Scientist: The target is a metallophosphoesterase from Eubacteriales: MSVYLISDTHFGDEAIIRYEKWPFEDSNDYLDTFIHTWNQTIMPEDEIYHMGDVSSLEKEKTKDILDQLCAHKYLIMGNHDRHLSIMDWHDIGFEKVYDHPILIDGFVLLSHEPLYMTLNMPYVNIFGHVHGNPNYKDVSPCGYCACGERNNWTPQLYDAICSLIKMQRSNLVGV

The starting design is a 67-residue minibinder: MSFSPKEKRLYRAFTYFFEQIAERFGADKEKLMRVMEQFIKENGEKGSITEVFEALLQKAREEGLLP

Structure prediction before any mutation:
């Protein structure tokens, strides 16, 4: 059993494909490719944290997509997830749903938007929201953006990301 | 070299990390990827994905490939 990270999947959002220049013909092309990639990367017994902005589709259509995605799913709600309640998100496939940032493993902050932290704090931050915006490359040396634009729409292994952040942090502090 | 389905899964899971090491720290990308691919082939069946990743990190560290 392993833990994975993803964010800002925006199921059904035709506008984001054009605005962010995603390499897909339309929403159906995106969904088919994404579902295939997800199920080829993650095992049914694995866990995944979604840092929000799941779908612009109605509840039942979103459930139909989530039912095709394997693994245990946990949601940190984003700004575009509030059209459904916490109970709604749980009912359609997220085993745990949070409308606020959470702390896991004692030092990893999961949030929809990036959190600003100083290098002398013991935390790392995994976030979404900013997509491929190059202005956010330097938001924090202790942060990782889980938006698909940055990882070829492939869920990322939590342990690998934590190792990457730790190495980046150590390089900047010189220890 | 041909990867099994499990080996392909490991490749997908580890590729981003090593690409980012090369980009962020200026490490030798070609050598990192070669070590990763060979390690997956030799050790990919020897534990969970996390256990294989941790062993690969140790190997790369011993070869001086990580910052």
């Amino acid at each position: 059993m392993s833990v994975y990270l993803i964010s800002d999947t925006h199921f059904g959002d035709e506008a984001i494909i054009r605005y962010e220049k995603w390499p897909f013909e339309d929403s159906n092309d995106y969904l088919d490719t994404f579902i295939h990639t997800w199920n080829q990367t993650i095992m049914p017994e694995d866990e995944i944290y979604h840092m929000g902005d799941v779908s612009s589709l109605e509840k039942e259509k979103t459930k139909d997509i989530l039912d095709q995605l394997c693994a245990h799913k946990y949601l940190i709600m984003g700004n575009h997830d509030r059209h459904l309640s916490i109970m709604d998100w749980h009912d359609i496939g997220f085993e745990k749903v949070y409308d606020h940032p959470i702390l896991i493993d004692g030092f990893v902050l999961l949030s929809h938007e990036p959190l600003y932290m100083t290098l002398n704090m013991p935390y790392v931050n995994i976030f979404g929201h900013v997509h491929g915006n190059p202005n956010y490359k330097d938001v924090s040396p202790c942060g990782y953006c889980a938006c698909g634009e940055r990882n070829n729409w492939t869920p990322q292994l939590y342990d690998a990301i934590c190792s990457l952040i730790k190495m980046q942090r150590s390089n900047l502090v010189g220890v | 070299m041909s990867f099994s389905p499990k080996e392909k899964r490991l490749y997908r899971a580890f590729t981003y990390f090593f690409e980012q090491i090369a980009e962020r720290f200026g490490a030798d990308k070609e050598k990192l990827m070669r070590v990763m691919e060979q390690f997956i082939k030799e050790n990919g069946e020897k534990g969970s994905i996390t256990e294989v990743f941790e062993a690969l990190l140790q190997k790369a560290r011993e070869e001086g490939l990580l910052p």

How does it sit?

Colleague: The structures and binding outcomes here all come from computation, not measurement. The binder's first helix lays Phe17, Ile21 and Phe25 along the target helix bearing Leu164 and Met167. Binder Arg9 reaches target Gln40, and binder Tyr16 rests against target Tyr144 and Gln156. From the binder's third helix, Ile49, Thr50 and Phe53 meet target Leu157, Asp159 and Ala160.

Scientist: Is the Phe25→Trp mutant a better binder than the starting design?

Colleague: No, they're predicted to be on par. Either ring lies against target Met167, Gln168 and Asn171, so the larger one finds no new partner. Phe25 stays.

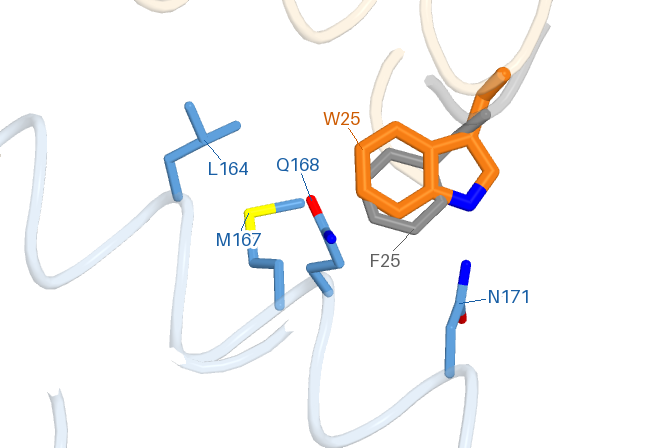
Phe25→Trp, with the old side chain gray, the new one orange, and target Met167, Gln168 and Asn171 blue. Here and below, any dashes link polar atoms that lie close in one sampled model; the description keeps to bonds found in a majority of the models.

Scientist: Would Arg9→Glu, Arg12→Lys, Phe17→Tyr and Leu57→Gln be a gain or a loss?

Colleague: A large predicted loss. The mutant has no reliable placement, so its contacts are unknown. Reversing the charge at binder position 9 and adding polarity at 17 and 57 could each contribute.

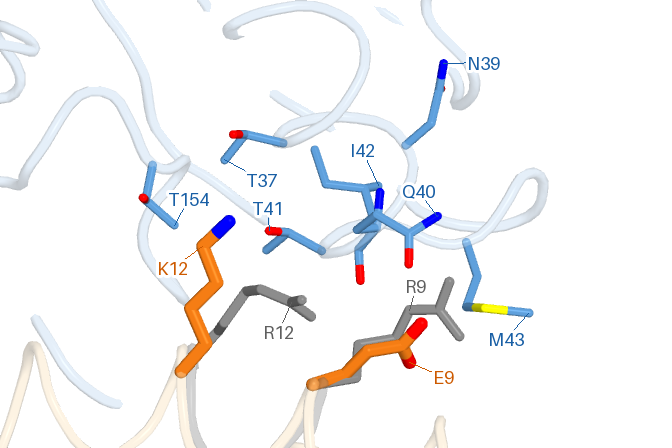
Arg9→Glu and Arg12→Lys, overlaid on the earlier pose near target Gln40, Thr41 and Met43.

Scientist: After Arg9→Lys, Arg12→His and Arg24→Leu, does the binder attach better?

Colleague: No, it's predicted to attach far less well. Binder Lys9 still bonds to the target backbone, and His12 rests on target Gln40 and Thr41. Binder Leu24 gives up arginine's hydrogen bond to target Gln168 and its contact with Leu164, but the blame can't be assigned to one substitution.

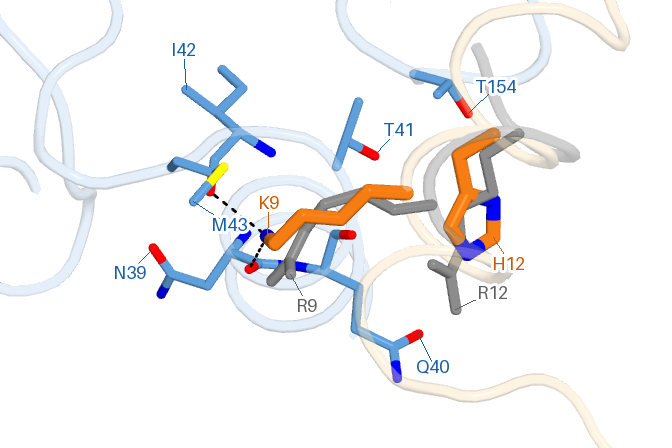
Arg9→Lys and Arg12→His beside target Asn39, Gln40 and Thr41.

Scientist: Do Ala13→Ser, Gln20→Leu, Ile49→Met and Phe53→Tyr make a better or a worse binder?

Colleague: A far worse one, by prediction, with no dependable pose. Binder Ile49 and Phe53 ordinarily cover target Leu157 and Ala160, and a longer chain and an added hydroxyl may fit that nonpolar patch poorly.

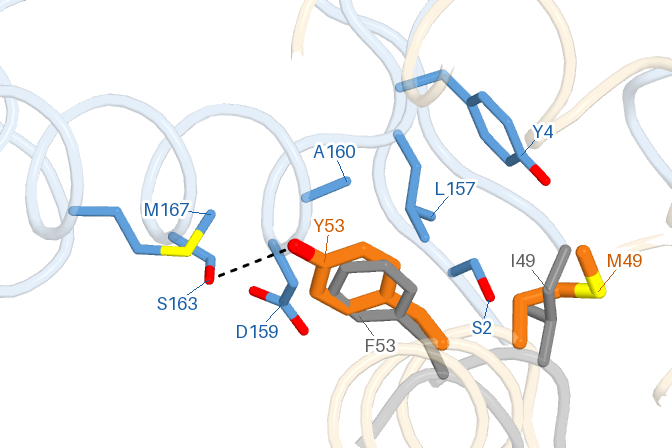
Phe53→Tyr and Ile49→Met near target Leu157, Ala160 and Ser163.

Scientist: Is Ile49→Glu alone better than the running best?

Colleague: No, it's a much poorer binder in the model. Contact with target Leu157 disappears, and the new carboxylate sits near target Asp46, suggesting repulsion on top of lost hydrophobic packing. Binder Arg9 also loses its hydrogen bonds to the target backbone.

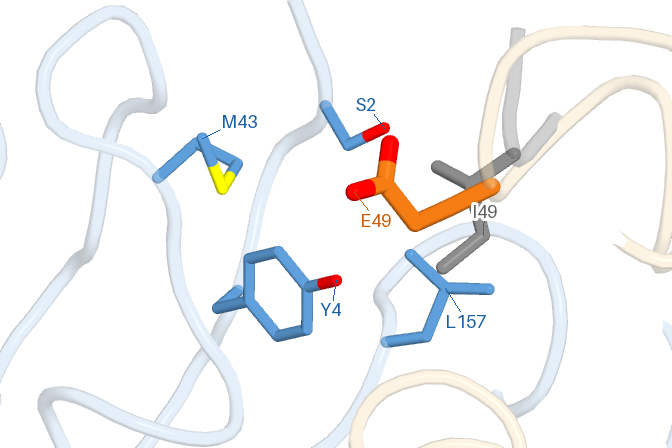
Ile49→Glu with target Tyr4, Met43 and Leu157.

Scientist: Would Ile49→Val be a gain or a loss?

Colleague: A predicted gain. Valine keeps the contact with target Leu157, while binder Thr50 gains hydrogen bonds to target Ser2. The smaller side chain may let the third helix settle differently, although binder Phe53 leaves target Ser163 and binder Glu54 approaches the like charge of target Asp159. This becomes the running best.

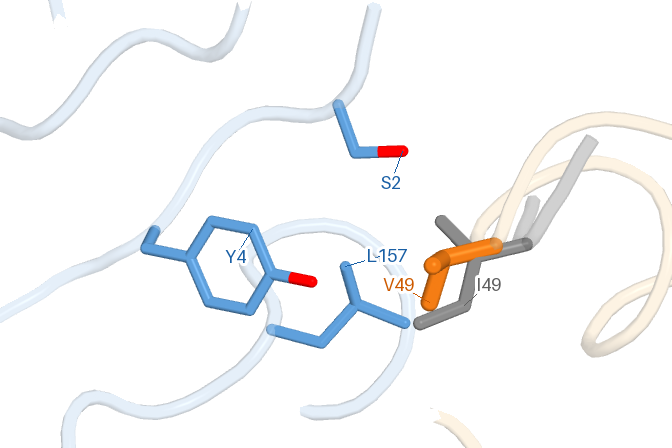
Ile49→Val with target Ser2, Tyr4 and Leu157.

Scientist: Does the binder attach better after Ala13→Ser?

Colleague: No, it's expected to attach about as before. Alanine only grazes target Tyr4 and Leu157. Serine hydrogen-bonds to that tyrosine, but binder Arg9 loses its bonds to the backbone of target Asn39 and Gln40, perhaps cancelling the benefit. Ala13 stays.

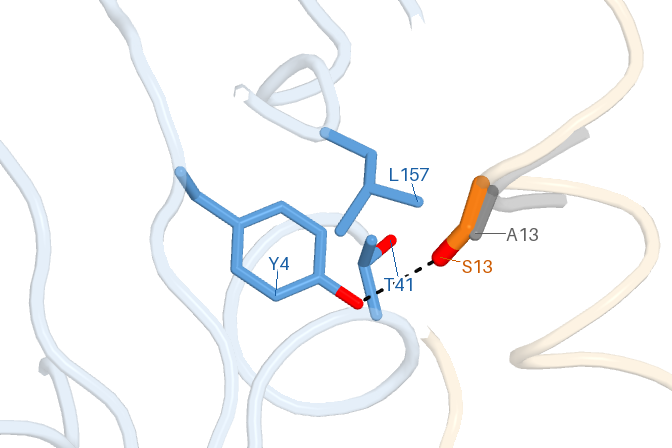
Ala13→Ser beside target Tyr4, Thr41 and Leu157.

Scientist: Do Lys8→Gln, Tyr16→Asn, Ile21→Val and Thr50→Val make it better or worse?

Colleague: Better, the prediction says. Where tyrosine only packed, binder Asn16 hydrogen-bonds to target Tyr144, Asn151, Asn152 and Gln156. An amide both donates and accepts hydrogen bonds, which plausibly suits this polar patch, though its effect isn't isolated. Binder Gln8 makes no lasting contact, Val21 eases away from target Leu164, and Val50 sheds threonine's hydrogen bonds while still touching target Asp159. All four carry forward.

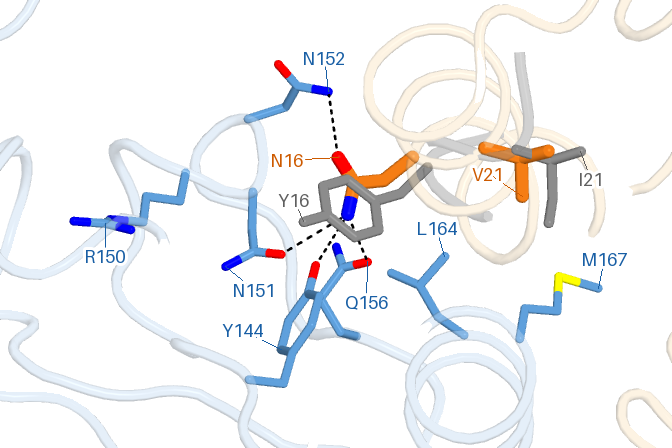
Tyr16→Asn and Ile21→Val with target Tyr144, Asn151, Asn152, Gln156 and Leu164.

Scientist: Is the mutant with Ala13→Val, Phe25→Leu and Arg61→Tyr better than the running best?

Colleague: No, it's predicted to be poorer. Binder Val13 now presses on target Tyr4 and Leu157, and binder Leu25 keeps phenylalanine's partners. Position 61 loses a faint contact with target Met167, and binder Asn16 stops packing against target Asn151. These mixed changes don't clearly explain the decline.

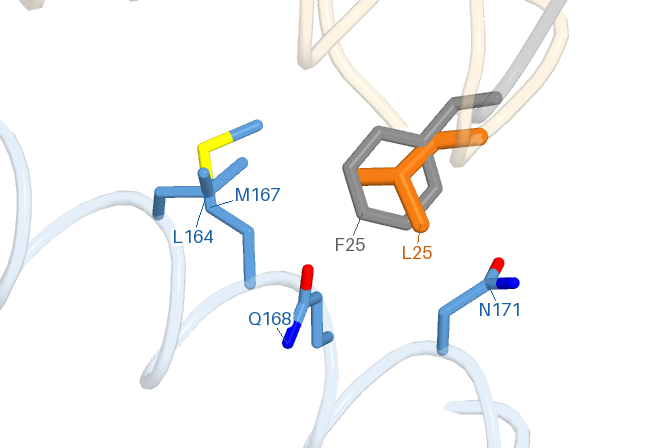
Phe25→Leu beside target Met167, Gln168 and Asn171.

Scientist: Would Arg12→His, Asn16→His and Phe17→Ala be a gain or a loss?

Colleague: A large computed loss. Binder position 12 shifts from target Gln40 to Thr41 and Thr154. Binder His16 makes none of asparagine's hydrogen bonds, and Ala17 hardly reaches the target helix where phenylalanine covered Ala160, Ser163, Leu164 and Met167. A polar and a hydrophobic anchor seem to go together.

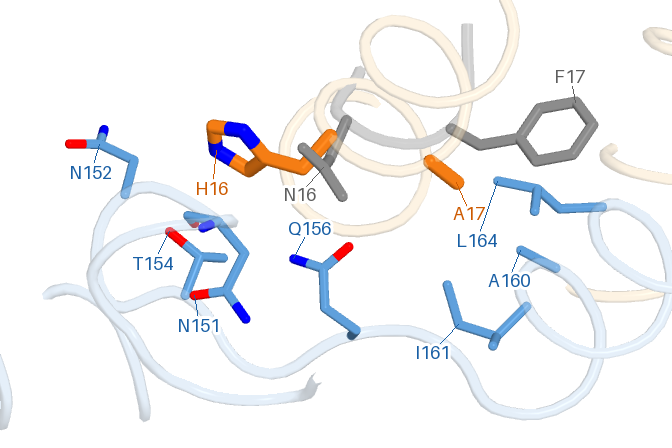
Asn16→His and Phe17→Ala with target Asn151, Gln156, Ala160 and Leu164.

Scientist: After Arg9→Tyr, Glu19→Ala, Arg24→Leu and Leu66→Tyr, does it attach better?

Colleague: No, far less well in the model. Binder Tyr9 bonds to target Tyr4 and Asp46 instead of the backbone around Gln40. The substitutions at 19 and 24 remove hydrogen bonds to target Asn152 and Gln168, while binder Tyr66 stays on target Met167. The lost polar contacts may add up.

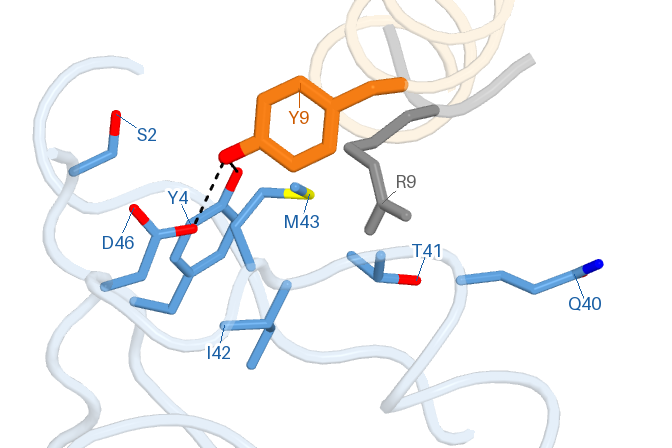
Arg9→Tyr among target Tyr4, Thr41, Met43 and Asp46.

Scientist: Do Arg12→Asn, Gln20→Lys and Arg24→Asn give a better or a worse binder?

Colleague: A better one, as predicted here. Binder Asn12 hydrogen-bonds to target Gln40 and Thr41, where arginine only leaned on Gln40. Binder Lys20 keeps glutamine's contacts and adds a salt bridge to target Asp138. Binder Asn24 leaves target Tyr144, Leu164 and Gln168 for Val139. The new polar pairings probably outweigh what is lost, and all three substitutions join the running best.

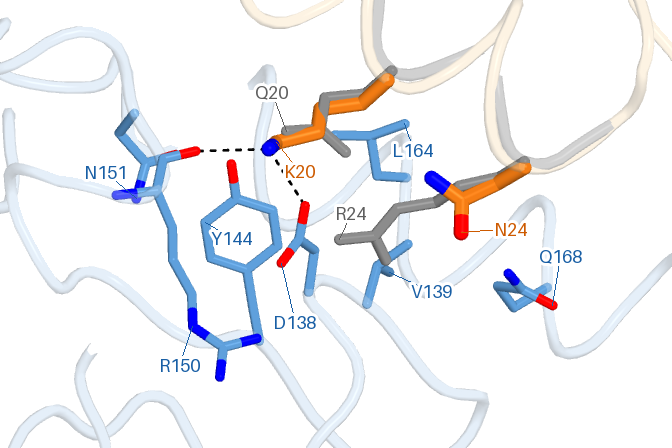
Gln20→Lys and Arg24→Asn with target Asp138, Val139, Arg150 and Leu164.

Scientist: Is the mutant with Asn12→Gln, Phe53→Lys and Glu54→Tyr better than that?

Colleague: No, it's predicted to be much poorer, and its position on the target is uncertain. Binder Phe53 covers target Leu157, Asp159, Ala160 and Ser163 in the running best, so replacing that ring with a charged chain is one plausible cause.

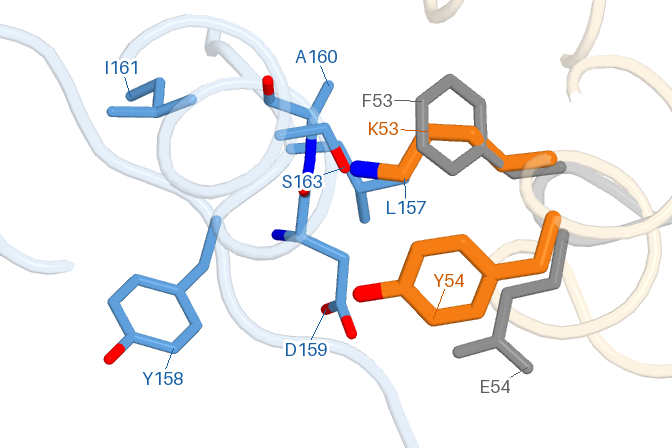
Phe53→Lys and Glu54→Tyr, superimposed on the earlier pose near target Leu157, Asp159 and Ala160.

Scientist: Would Gln8→Leu, Asn12→Ile, Asn16→Arg and Phe17→Trp be a gain or a loss?

Colleague: A large loss in predicted binding. Binder Leu8 only brushes target Gln40, and binder Ile12 cannot make asparagine's hydrogen bonds. Binder Arg16 trades its predecessor's network for a bond to the backbone of target Arg150. Binder Trp17 adds bonds to target Ala160 and Ser163, apparently too little to compensate.

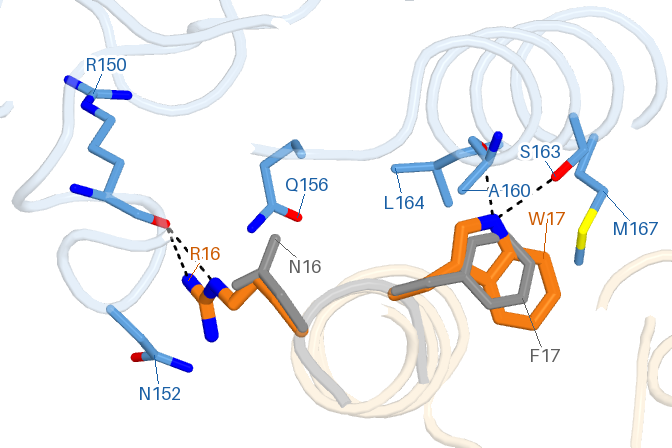
Asn16→Arg and Phe17→Trp with target Arg150, Gln156, Ala160 and Ser163.

Scientist: Does it attach better after Arg9→Tyr, Ala13→Lys, Val21→Asn and Asn24→Glu?

Colleague: No, it's expected to attach far less well, and no trustworthy pose emerges. Lysine may crowd the space beside target Tyr4 and Leu157, and asparagine may suit target Met167 less than valine does, but both are guesses.

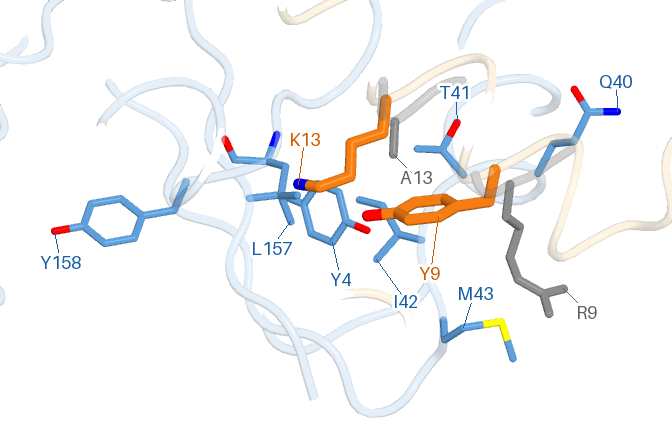
Arg9→Tyr and Ala13→Lys, placed on the earlier pose near target Tyr4, Thr41 and Leu157.

Scientist: Do Ala13→Glu, Phe17→Ile and Val50→Leu make it better or worse?

Colleague: Much worse, by prediction. Binder Glu13 bonds to the backbone of target Leu157 but brings a charge beside its nonpolar side chain. Binder Ile17 touches target Tyr144 and Leu164, abandoning Ala160, Ser163 and Met167, while binder Leu50 stays on target Asp159. Hydrogen bonds to target Gln40 and Asn152 also vanish, so the damage may be spread out.

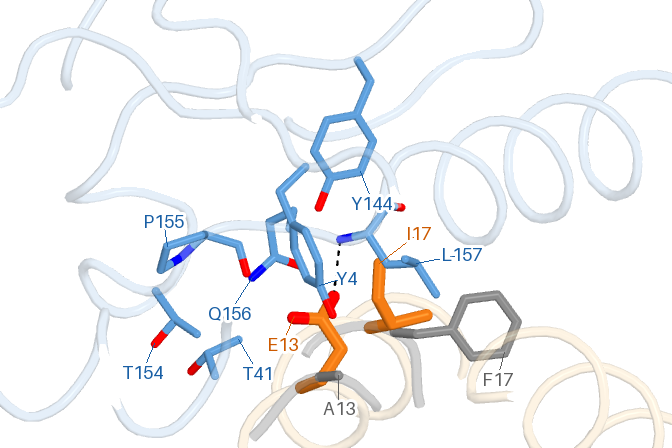
Phe17→Ile and Ala13→Glu with target Tyr144, Gln156 and Leu157.

Scientist: Is the mutant with Asn16→Met, Phe17→Asn, Phe25→Tyr and Leu66→Ile better than the running best?

Colleague: No, it's modelled as poorer. Binder Met16 packs without hydrogen bonds, Asn17 retains only target Ala160, and Ile66 scarcely reaches target Met167. New hydrogen bonds from binder Tyr25 and Lys20 may soften the loss.

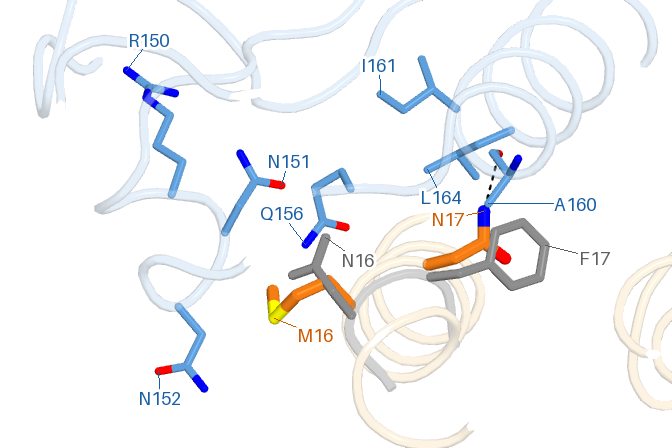
Asn16→Met and Phe17→Asn with target Asn151, Asn152, Gln156 and Ala160.

Scientist: Would Asn12→His, Phe17→Pro, Glu19→Arg and Asn24→Ser be a gain or a loss?

Colleague: A large predicted loss. The substitutions at 12 and 19 remove hydrogen bonds to target Gln40, Thr41 and Asn152, although binder Ser24 gains one to target Gln168. Binder Pro17 contacts only target Ala160 and, lacking a backbone NH, may disrupt the first helix.

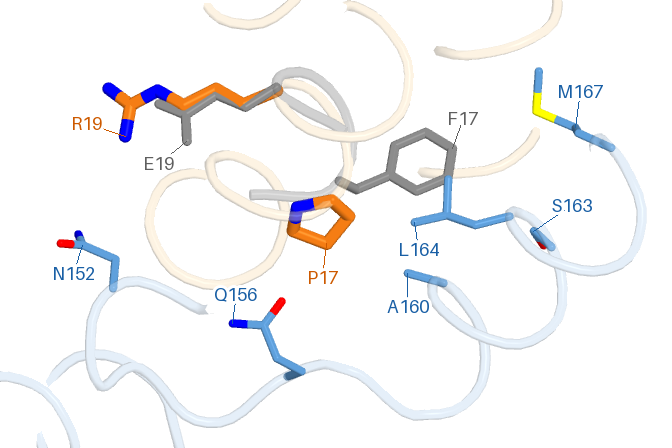
Phe17→Pro and Glu19→Arg with target Asn152, Ala160 and Leu164.

Scientist: Which design is best overall?

Colleague: The one carrying Lys8→Gln, Arg12→Asn, Tyr16→Asn, Gln20→Lys, Ile21→Val, Arg24→Asn, Ile49→Val and Thr50→Val. It is predicted to bind far better than the start, with a confidently modelled interface.

Its sequence is: MSFSPKEQRLYNAFTNFFEKVAENFGADKEKLMRVMEQFIKENGEKGSVVEVFEALLQKAREEGLLP

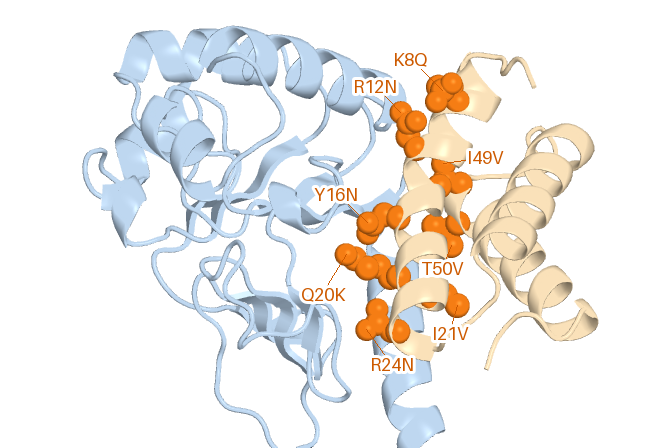
The final complex, with the target pale blue, the binder pale orange, and side chains that differ from the start as orange spheres.

Scientist: What does this target want from a binder?

Colleague: The predictions favor hydrophobic cover along target Leu157, Ala160, Leu164 and Met167, supplied by binder Phe17, Phe53 and Val49, with Phe25 at the far end, where tryptophan does about as well. Valine at 49 is the only improvement shown by itself. Alongside that strip, they favor well-matched polar groups: binder Asn12 for target Gln40 and Thr41, binder Asn16 for the patch around target Asn151 and Gln156, binder Glu19 for target Asn152, and binder Lys20 for target Asp138.

They disfavor an acid at binder position 49. They also lean toward keeping position 13 small and leaving binder Arg9, Asn16, Phe17 and Phe53 in place, though that advice comes from mutants with several substitutions at once.